Designing a nanobody against a SinR family protein from Alphaproteobacteria

Target sequence: MATYIIGYDLNREGANYSARNKALTDRIKELFPTYWHHLDSTWLVVSSYTAVQIRDDLGRFLDNNDELFVGTVGAPAAWKGFSQRGSSWLKSHL

Starting nanobody, numbered sequentially along the chain: QVQLVESGGGLVQAEGSLRLSCLVSGDISGIYILGWYRQAPGKQREFVARILSNDRTKYADSVRGRFTISKDNSKKTLYLQMGSLQPEDTAVYYCRLEWRRDYWGQGTQVTVSS

Predicted structure:
């Protein structure tokens, strides 16, 4: 098990941005029951999948103008401005 | 090219059991979701159960405790063991694969008589 950061930038110029965003976020929730989502386009997830497997799976929701980053994340880490629930999650999984 | 072929449907009496199979032809790898959906006449297709490539399962409330989803990676086969069947379980059952794109089988009929 590792904690991953998933960061993405979906191109808003496409006619179907809302549908693609919903499909991507629904997929993340389906694959990763242990997740953190307190930033707009950044998720932390706990998984035994590899970063390459996660990238390849989520990639089906992206077009040629979109970007995706998947990497492990852990201490040392710092944050500001999240709720108590958001901060507690980070303390438990980083 | 990936194809899904369901089998194992049929006529069964209430309280009976059936085991559905879905053969996945083609090479799949990485993260995928295999699932069962069903559609009764005049109704929309509904979720029954799914299993992830890492074996995590999820069930619709209406089948939890009665149905068991499983897979055999060596046989490339998804299963649905259905127990305590009732007339309301009568439907066409479809296999679904979510991997690079959506794939659906053609379905197998399950009929539960009272």

All structures and binding effects described here come from prediction, and none has been measured.

Q: What happens when the binder's isoleucine 33 changes to valine and leucine 52 to phenylalanine?

A: The pair is predicted to be neutral. In CDR1, Ile33 rests against the target's helical Arg27, Glu30 and Leu31, which the shorter valine only grazes. In CDR2, Phe52 keeps leucine's contact with target Leu31 and also reaches Glu30. Binder Arg56 loses a hydrogen bond, and binder Glu98 comes near the like-charged target Glu30. Gains and losses may cancel, and the starting design remains the baseline.

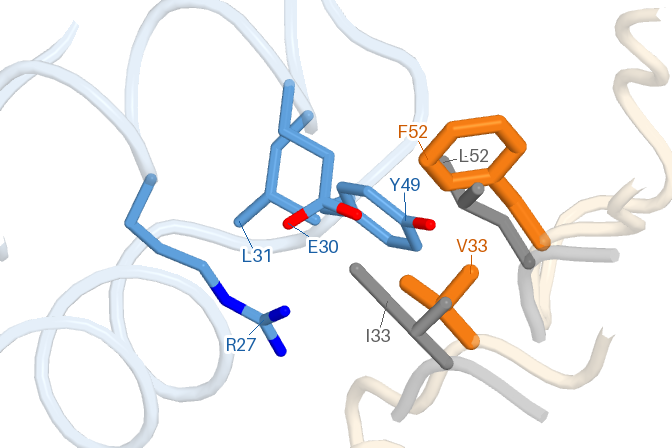
Leucine 52 to phenylalanine and isoleucine 33 to valine near target Arg27, Glu30 and Leu31, with old side chains gray, new ones orange and target residues blue. Dashes in these pictures mark polar contacts in a single prediction; the text follows the consensus of the predictions, so the two can differ.

Q: How does the binder fare with isoleucine 31 changed to glutamate and serine 53 to leucine?

A: Predicted affinity falls sharply, and no reliable complex emerges. In the baseline, CDR1's Ile31 nestles among target Leu31, Tyr49, Gln53, Ile54 and Asp57, while CDR2's Ser53 hydrogen-bonds to Tyr49. Glutamate would bring negative charge into a partly hydrophobic site beside Asp57, and leucine has no hydroxyl. Either could be responsible.

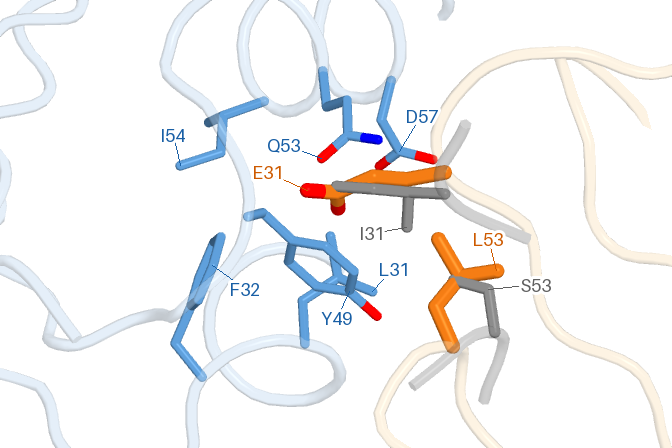
Isoleucine 31 to glutamate and serine 53 to leucine, overlaid on the baseline pose near target Leu31, Tyr49 and Asp57.

Q: What about isoleucine 31 to threonine, glutamate 98 to leucine and aspartate 102 to glycine?

A: The calculation strongly disfavors this candidate and cannot place it with confidence. Threonine makes a packing side chain more polar. In CDR3, leucine cannot form Glu98's salt bridge with target Arg27, and glycine removes an acid that brushes target Arg60. Stripping negative charge from opposite these arginines plausibly contributes.

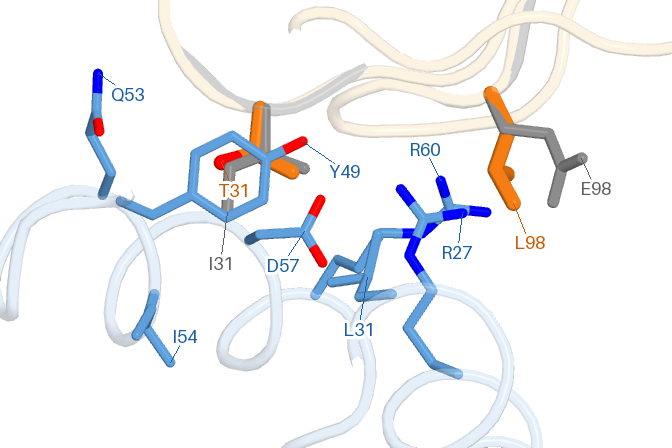
Isoleucine 31 to threonine and glutamate 98 to leucine, overlaid on the baseline pose near target Arg27, Leu31 and Arg60.

Q: Suppose isoleucine 31 becomes tyrosine and arginine 50 becomes histidine?

A: By the model, this binder is far less likely to bind, and its position is uncertain. Tyrosine may be too bulky for Ile31's site. CDR2's Arg50 forms a salt bridge with target Glu30, which the shorter, mostly uncharged histidine is poorly suited to keep.

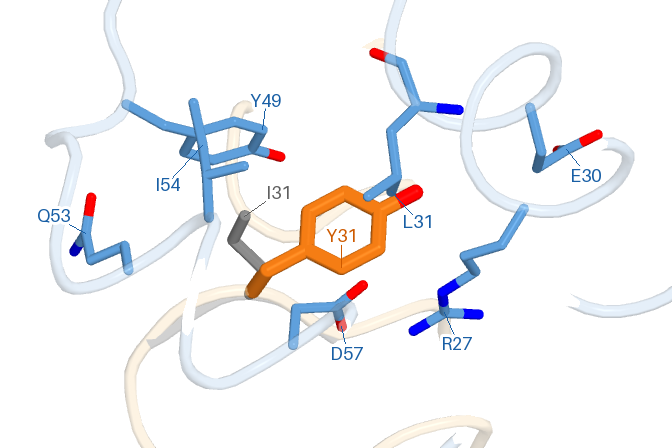
Isoleucine 31 to tyrosine, overlaid on the baseline pose near target Leu31, Tyr49 and Gln53.

Q: What if isoleucine 31 and isoleucine 33 both change to glutamate?

A: The candidate comes out far behind in the prediction, without a dependable pose. Both binder isoleucines lean on target Leu31. Their replacements would put charge against that nonpolar side chain and near the acidic target Glu30 and Asp57, probably costing both desolvation and repulsion.

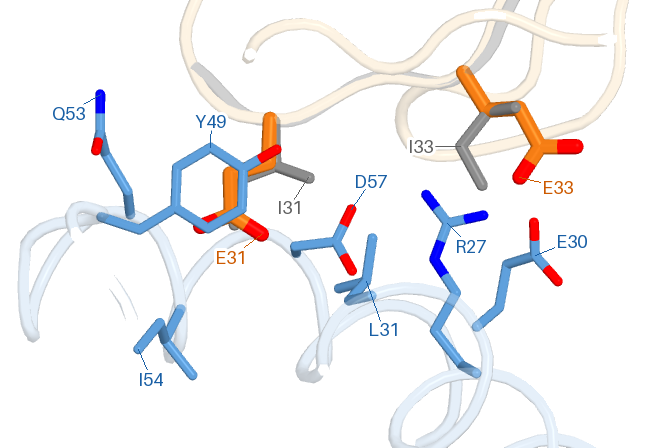
Isoleucines 31 and 33 to glutamate, overlaid on the baseline pose near target Glu30, Leu31 and Asp57.

Q: What follows from glycine 30 to asparagine with asparagine 54 to serine?

A: They are predicted to be highly deleterious, leaving no trustworthy complex. CDR1's Gly30 only skims target Gln53, but glycine may permit a loop shape that other residues resist. CDR2's Asn54 lies against Tyr49 in a target loop, and serine would offer less surface there.

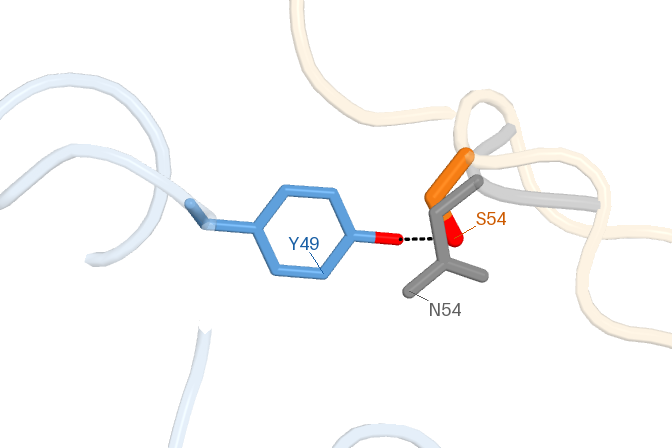
Asparagine 54 to serine beside target Tyr49.

Q: How do isoleucine 31 to tyrosine, asparagine 54 to leucine and lysine 58 to methionine perform together?

A: Predicted affinity drops steeply, and the binder finds no convincing pose. Tyrosine again risks crowding position 31, leucine removes the amide beside target Tyr49, and methionine takes away a CDR2 positive charge at the edge of target Glu30. Their separate effects are unknown.

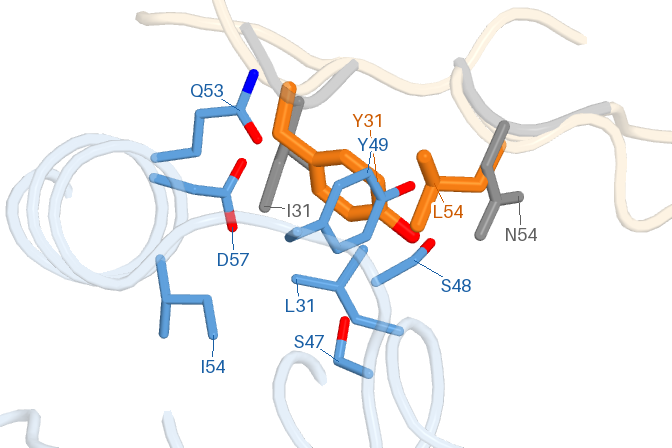
Isoleucine 31 to tyrosine and asparagine 54 to leucine, overlaid on the baseline pose near target Leu31, Ser48 and Tyr49.

Q: What comes of isoleucine 28 to valine and arginine 56 to histidine?

A: The calculation favors this candidate, which becomes the baseline. Position 28, in CDR1, has no lasting target contact with either residue. In CDR2, histidine gives up Arg56's hydrogen bond to the backbone of target Leu31 and most of its contact with Pro33. Binder Ile33 also stops packing against target Arg27. However, binder Arg50 gains a hydrogen bond to the backbone of target Glu30, and binder Asn54 gains one to target Ser48. A smaller residue at 56 may let CDR2 settle differently, though neither change is tested alone.

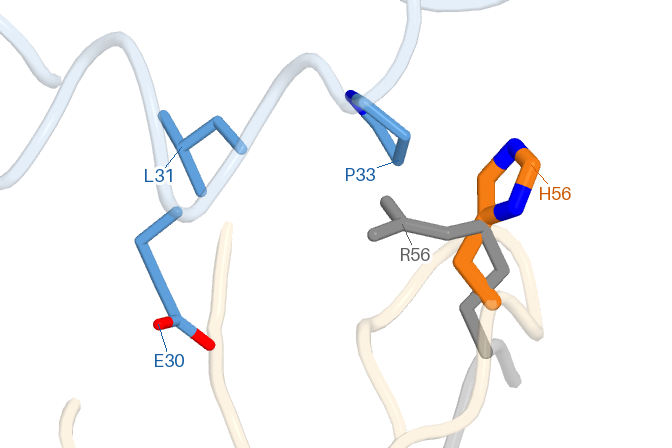
Arginine 56 to histidine near target Glu30, Leu31 and Pro33.

Q: And glycine 30 to leucine, arginine 50 to asparagine and asparagine 54 to tryptophan?

A: This combination is strongly disfavored by the calculation, which gives no credible pose. Asparagine cannot supply Arg50's salt bridge to target Glu30. Tryptophan puts a large ring where Asn54 hydrogen-bonds to target Ser48 and Tyr49, and leucine may strain CDR1. Any of these could unseat the binder.

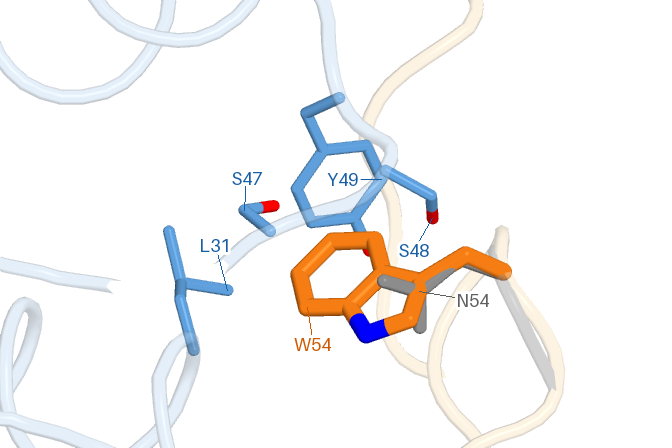
Asparagine 54 to tryptophan, overlaid on the baseline pose near target Ser47, Ser48 and Tyr49.

Q: Where do isoleucine 31 to valine, histidine 56 to asparagine and glutamate 98 to aspartate lead?

A: Predicted affinity rises, and all three enter the baseline. Val31 keeps the contacts with target Leu31, Tyr49, Gln53 and Asp57, and Asn56, like histidine, only brushes target Pro33. Where Glu98 pairs with target Arg27 alone, the shorter Asp98 forms salt bridges with both Arg27 and Arg60. Binder Ile33 also regains its contact with target Arg27. The second salt bridge is an appealing explanation, but the credit belongs to the set.

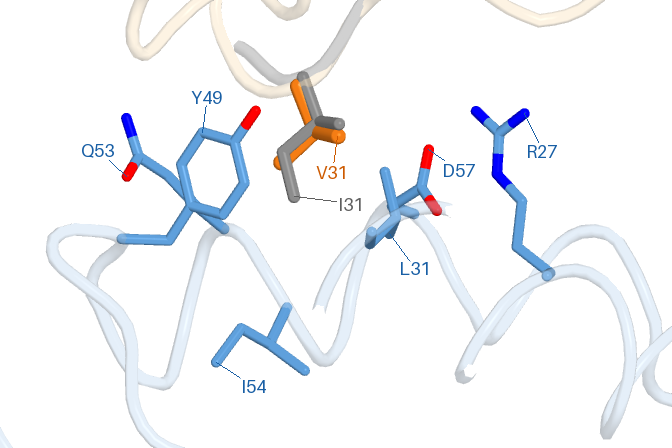
Isoleucine 31 to valine among target Leu31, Tyr49, Gln53 and Asp57.

Q: What is the effect of valine 31 to isoleucine with lysine 58 to tyrosine?

A: The candidate lands far behind in the prediction. Ile31 adds a contact with target Ile54, and Tyr58 trades lysine's glancing contact with target Glu30 for packing against Pro33. Yet binder Arg50 now rests against Glu30 without its salt bridge. Binder Arg96 takes over that pairing, and binder Asp98 sits near Glu30's like charge. The added packing apparently cannot offset this rearrangement of charges.

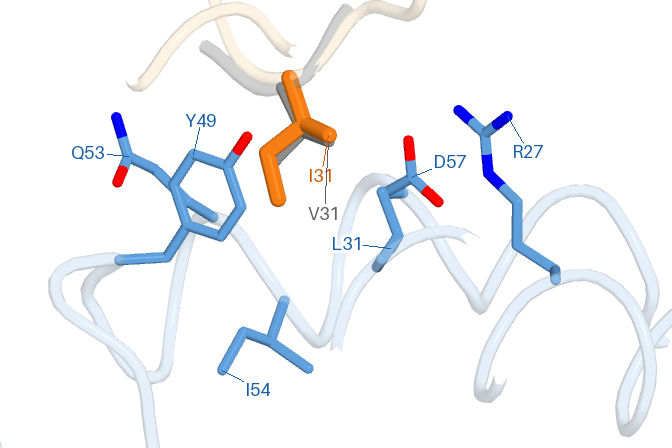
Valine 31 to isoleucine near target Leu31, Tyr49 and Ile54.

Q: What do asparagine 54 to phenylalanine and aspartate 98 to glutamine do?

A: They make binding much less likely by the model, and the complex is no longer well defined. Phenylalanine's side chain cannot hydrogen-bond to target Ser48, and neutral glutamine cannot form salt bridges with target Arg27 and Arg60. Two polar anchors are probably weakened at once.

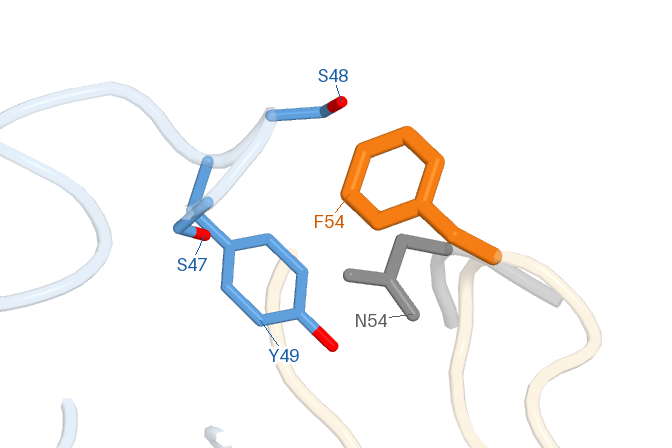
Asparagine 54 to phenylalanine near target Ser47, Ser48 and Tyr49.

Q: How about valine 31 to alanine, aspartate 98 to serine and arginine 100 to aspartate?

A: The set is predicted to be deleterious. Ala31 no longer packs against target Gln53. Ser98 holds target Arg27 and Arg60 by hydrogen bonds in place of salt bridges. In CDR3, Arg100's backbone hydrogen bond to target Arg60 dwindles to a faint contact with Asp100. Binder Arg96 again replaces Arg50 as the partner of target Glu30, and also approaches the like-charged target Arg27. Binder Ser53 gains a backbone hydrogen bond to target Tyr49, which seems too little to compensate.

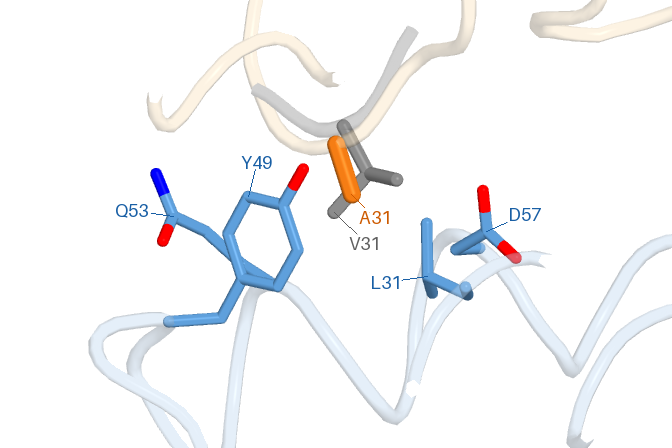
Valine 31 to alanine among target Leu31, Tyr49, Gln53 and Asp57.

Q: What happens with isoleucine 33 to methionine and serine 53 to phenylalanine?

A: Predicted affinity falls a long way, and no pose is dependable. Flexible methionine may fit against target Arg27 and Glu30 less well than branched isoleucine. Phenylalanine removes the hydroxyl beside target Tyr49 and adds bulk, as leucine does in the earlier candidate, suggesting that position 53 suits a small polar residue.

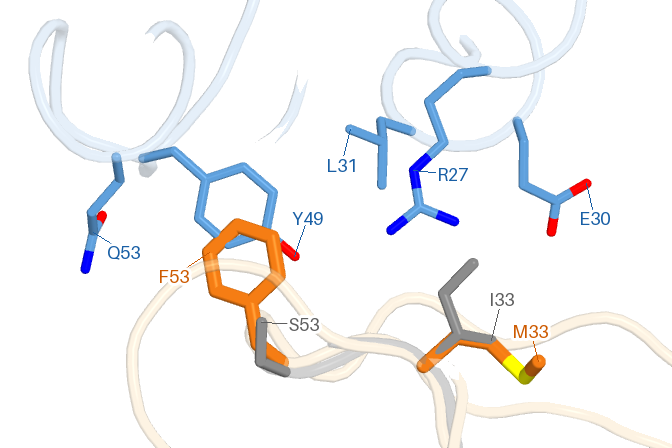
Isoleucine 33 to methionine and serine 53 to phenylalanine, overlaid on the baseline pose near target Arg27, Glu30 and Tyr49.

Q: Suppose serine 29 becomes phenylalanine and arginine 101 becomes glutamate?

A: The pair comes out ahead in the prediction and joins the baseline. The contacts do not explain why. Position 29, in CDR1, makes no consistent target contact, and position 101, in CDR3, only grazes target Arg60 before and after. Reversing the charge near that arginine could ease repulsion, but no new salt bridge appears.

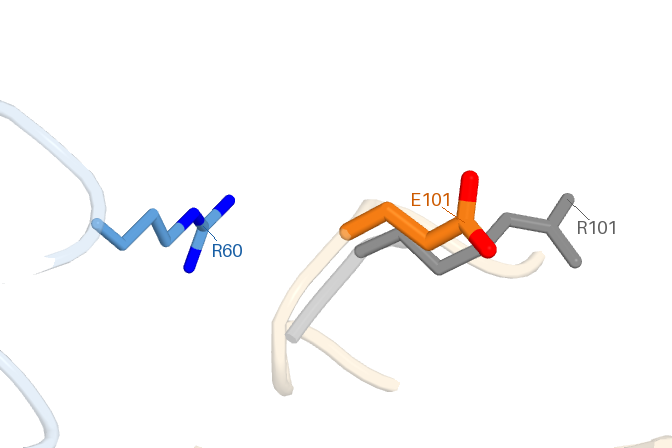
Arginine 101 to glutamate near target Arg60.

Q: How does valine 31 to isoleucine fare alongside arginine 100 to tyrosine?

A: The calculation heavily disfavors them. Ile31 again reaches target Ile54, while Tyr100 only skims target Asp56 and Arg60, losing the backbone hydrogen bond to the latter. A side chain may influence such a bond by shaping its loop. Both returns to Ile31 accompany large predicted losses, but each has a second change, and earlier baselines accommodate isoleucine.

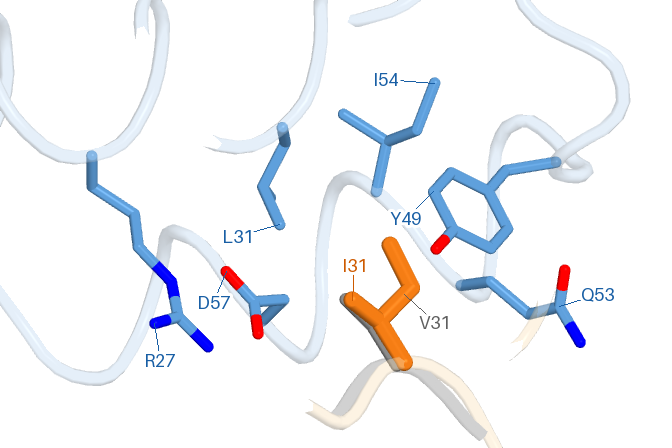
Valine 31 to isoleucine near target Leu31, Ile54 and Asp57.

Q: What results from leucine 52 to aspartate and arginine 100 to serine?

A: The changes are predicted to be severely deleterious, with no reliable placement. Aspartate puts a charge where Leu52 covers target Leu31, near the acidic target Glu30. Serine may also disturb the CDR3 shape that presents the backbone to target Arg60.

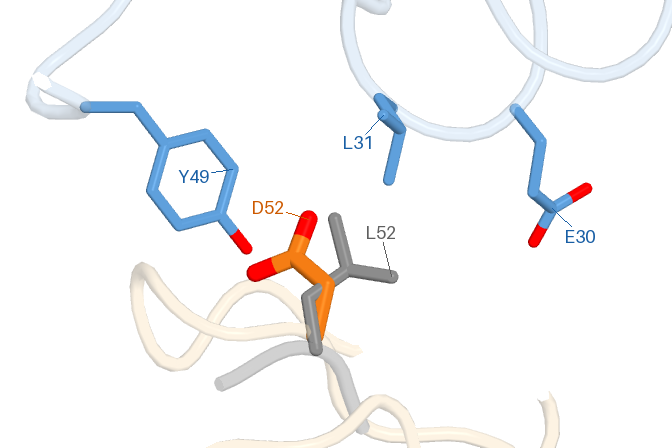
Leucine 52 to aspartate, overlaid on the baseline pose near target Glu30, Leu31 and Tyr49.

Q: And leucine 52 to lysine with arginine 100 to valine?

A: By the model, binding is far less likely, and the pose is again unresolved. Candidates with either charge at 52 fare poorly while the one with phenylalanine holds level, which fits a need for nonpolar contact with target Leu31. Both charged candidates also replace Arg100, however, so the causes cannot be separated.

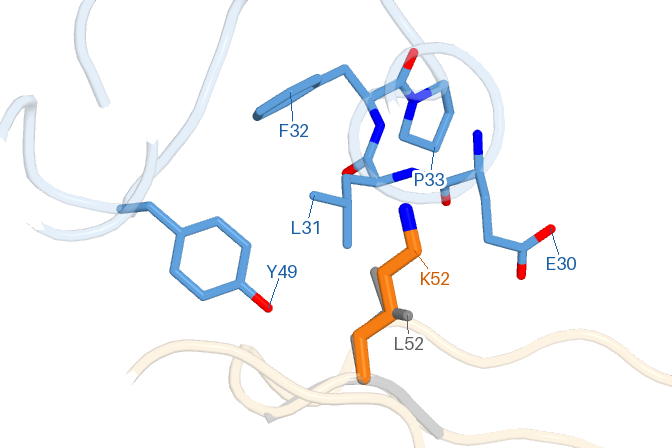
Leucine 52 to lysine, overlaid on the baseline pose near target Glu30, Leu31 and Pro33.

The best design overall carries isoleucine 28 to valine, serine 29 to phenylalanine, isoleucine 31 to valine, arginine 56 to asparagine, glutamate 98 to aspartate and arginine 101 to glutamate. It comes out far ahead of the start in the prediction, with moderate confidence in its interface.

Its sequence: QVQLVESGGGLVQAEGSLRLSCLVSGDVFGVYILGWYRQAPGKQREFVARILSNDNTKYADSVRGRFTISKDNSKKTLYLQMGSLQPEDTAVYYCRLDWREDYWGQGTQVTVSS

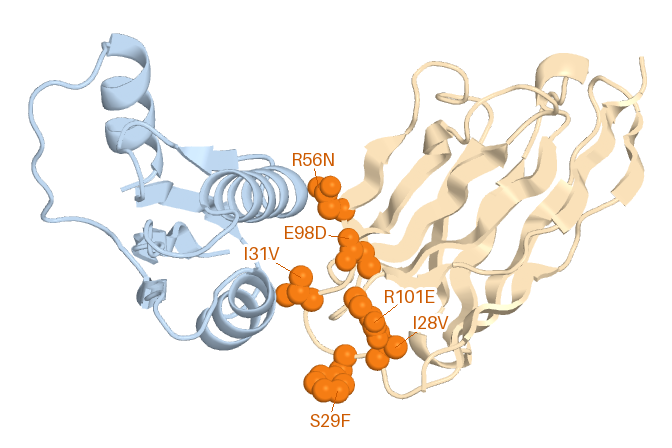
The final complex, with the target pale blue, the binder pale orange and side chains that differ from the start as orange spheres.

Every candidate combines changes, so preferences at single positions are inferences. The predictions favor a nonpolar core over target Leu31, built from a compact valine at binder position 31 and hydrophobic residues at 33 and 52. They favor complementary charges around it, with binder Arg50 on target Glu30 and binder Asp98 bridging target Arg27 and Arg60, while binder Arg100 is kept for its backbone hydrogen bond to Arg60. Against the target's Ser48 and Tyr49 loop, they favor the small hydrogen-bonding Ser53 and Asn54 of the binder. They disfavor charge in the nonpolar core, bulky residues at 31, 53 or 54, replacement of binder Gly30, and changes that give up the salt bridges.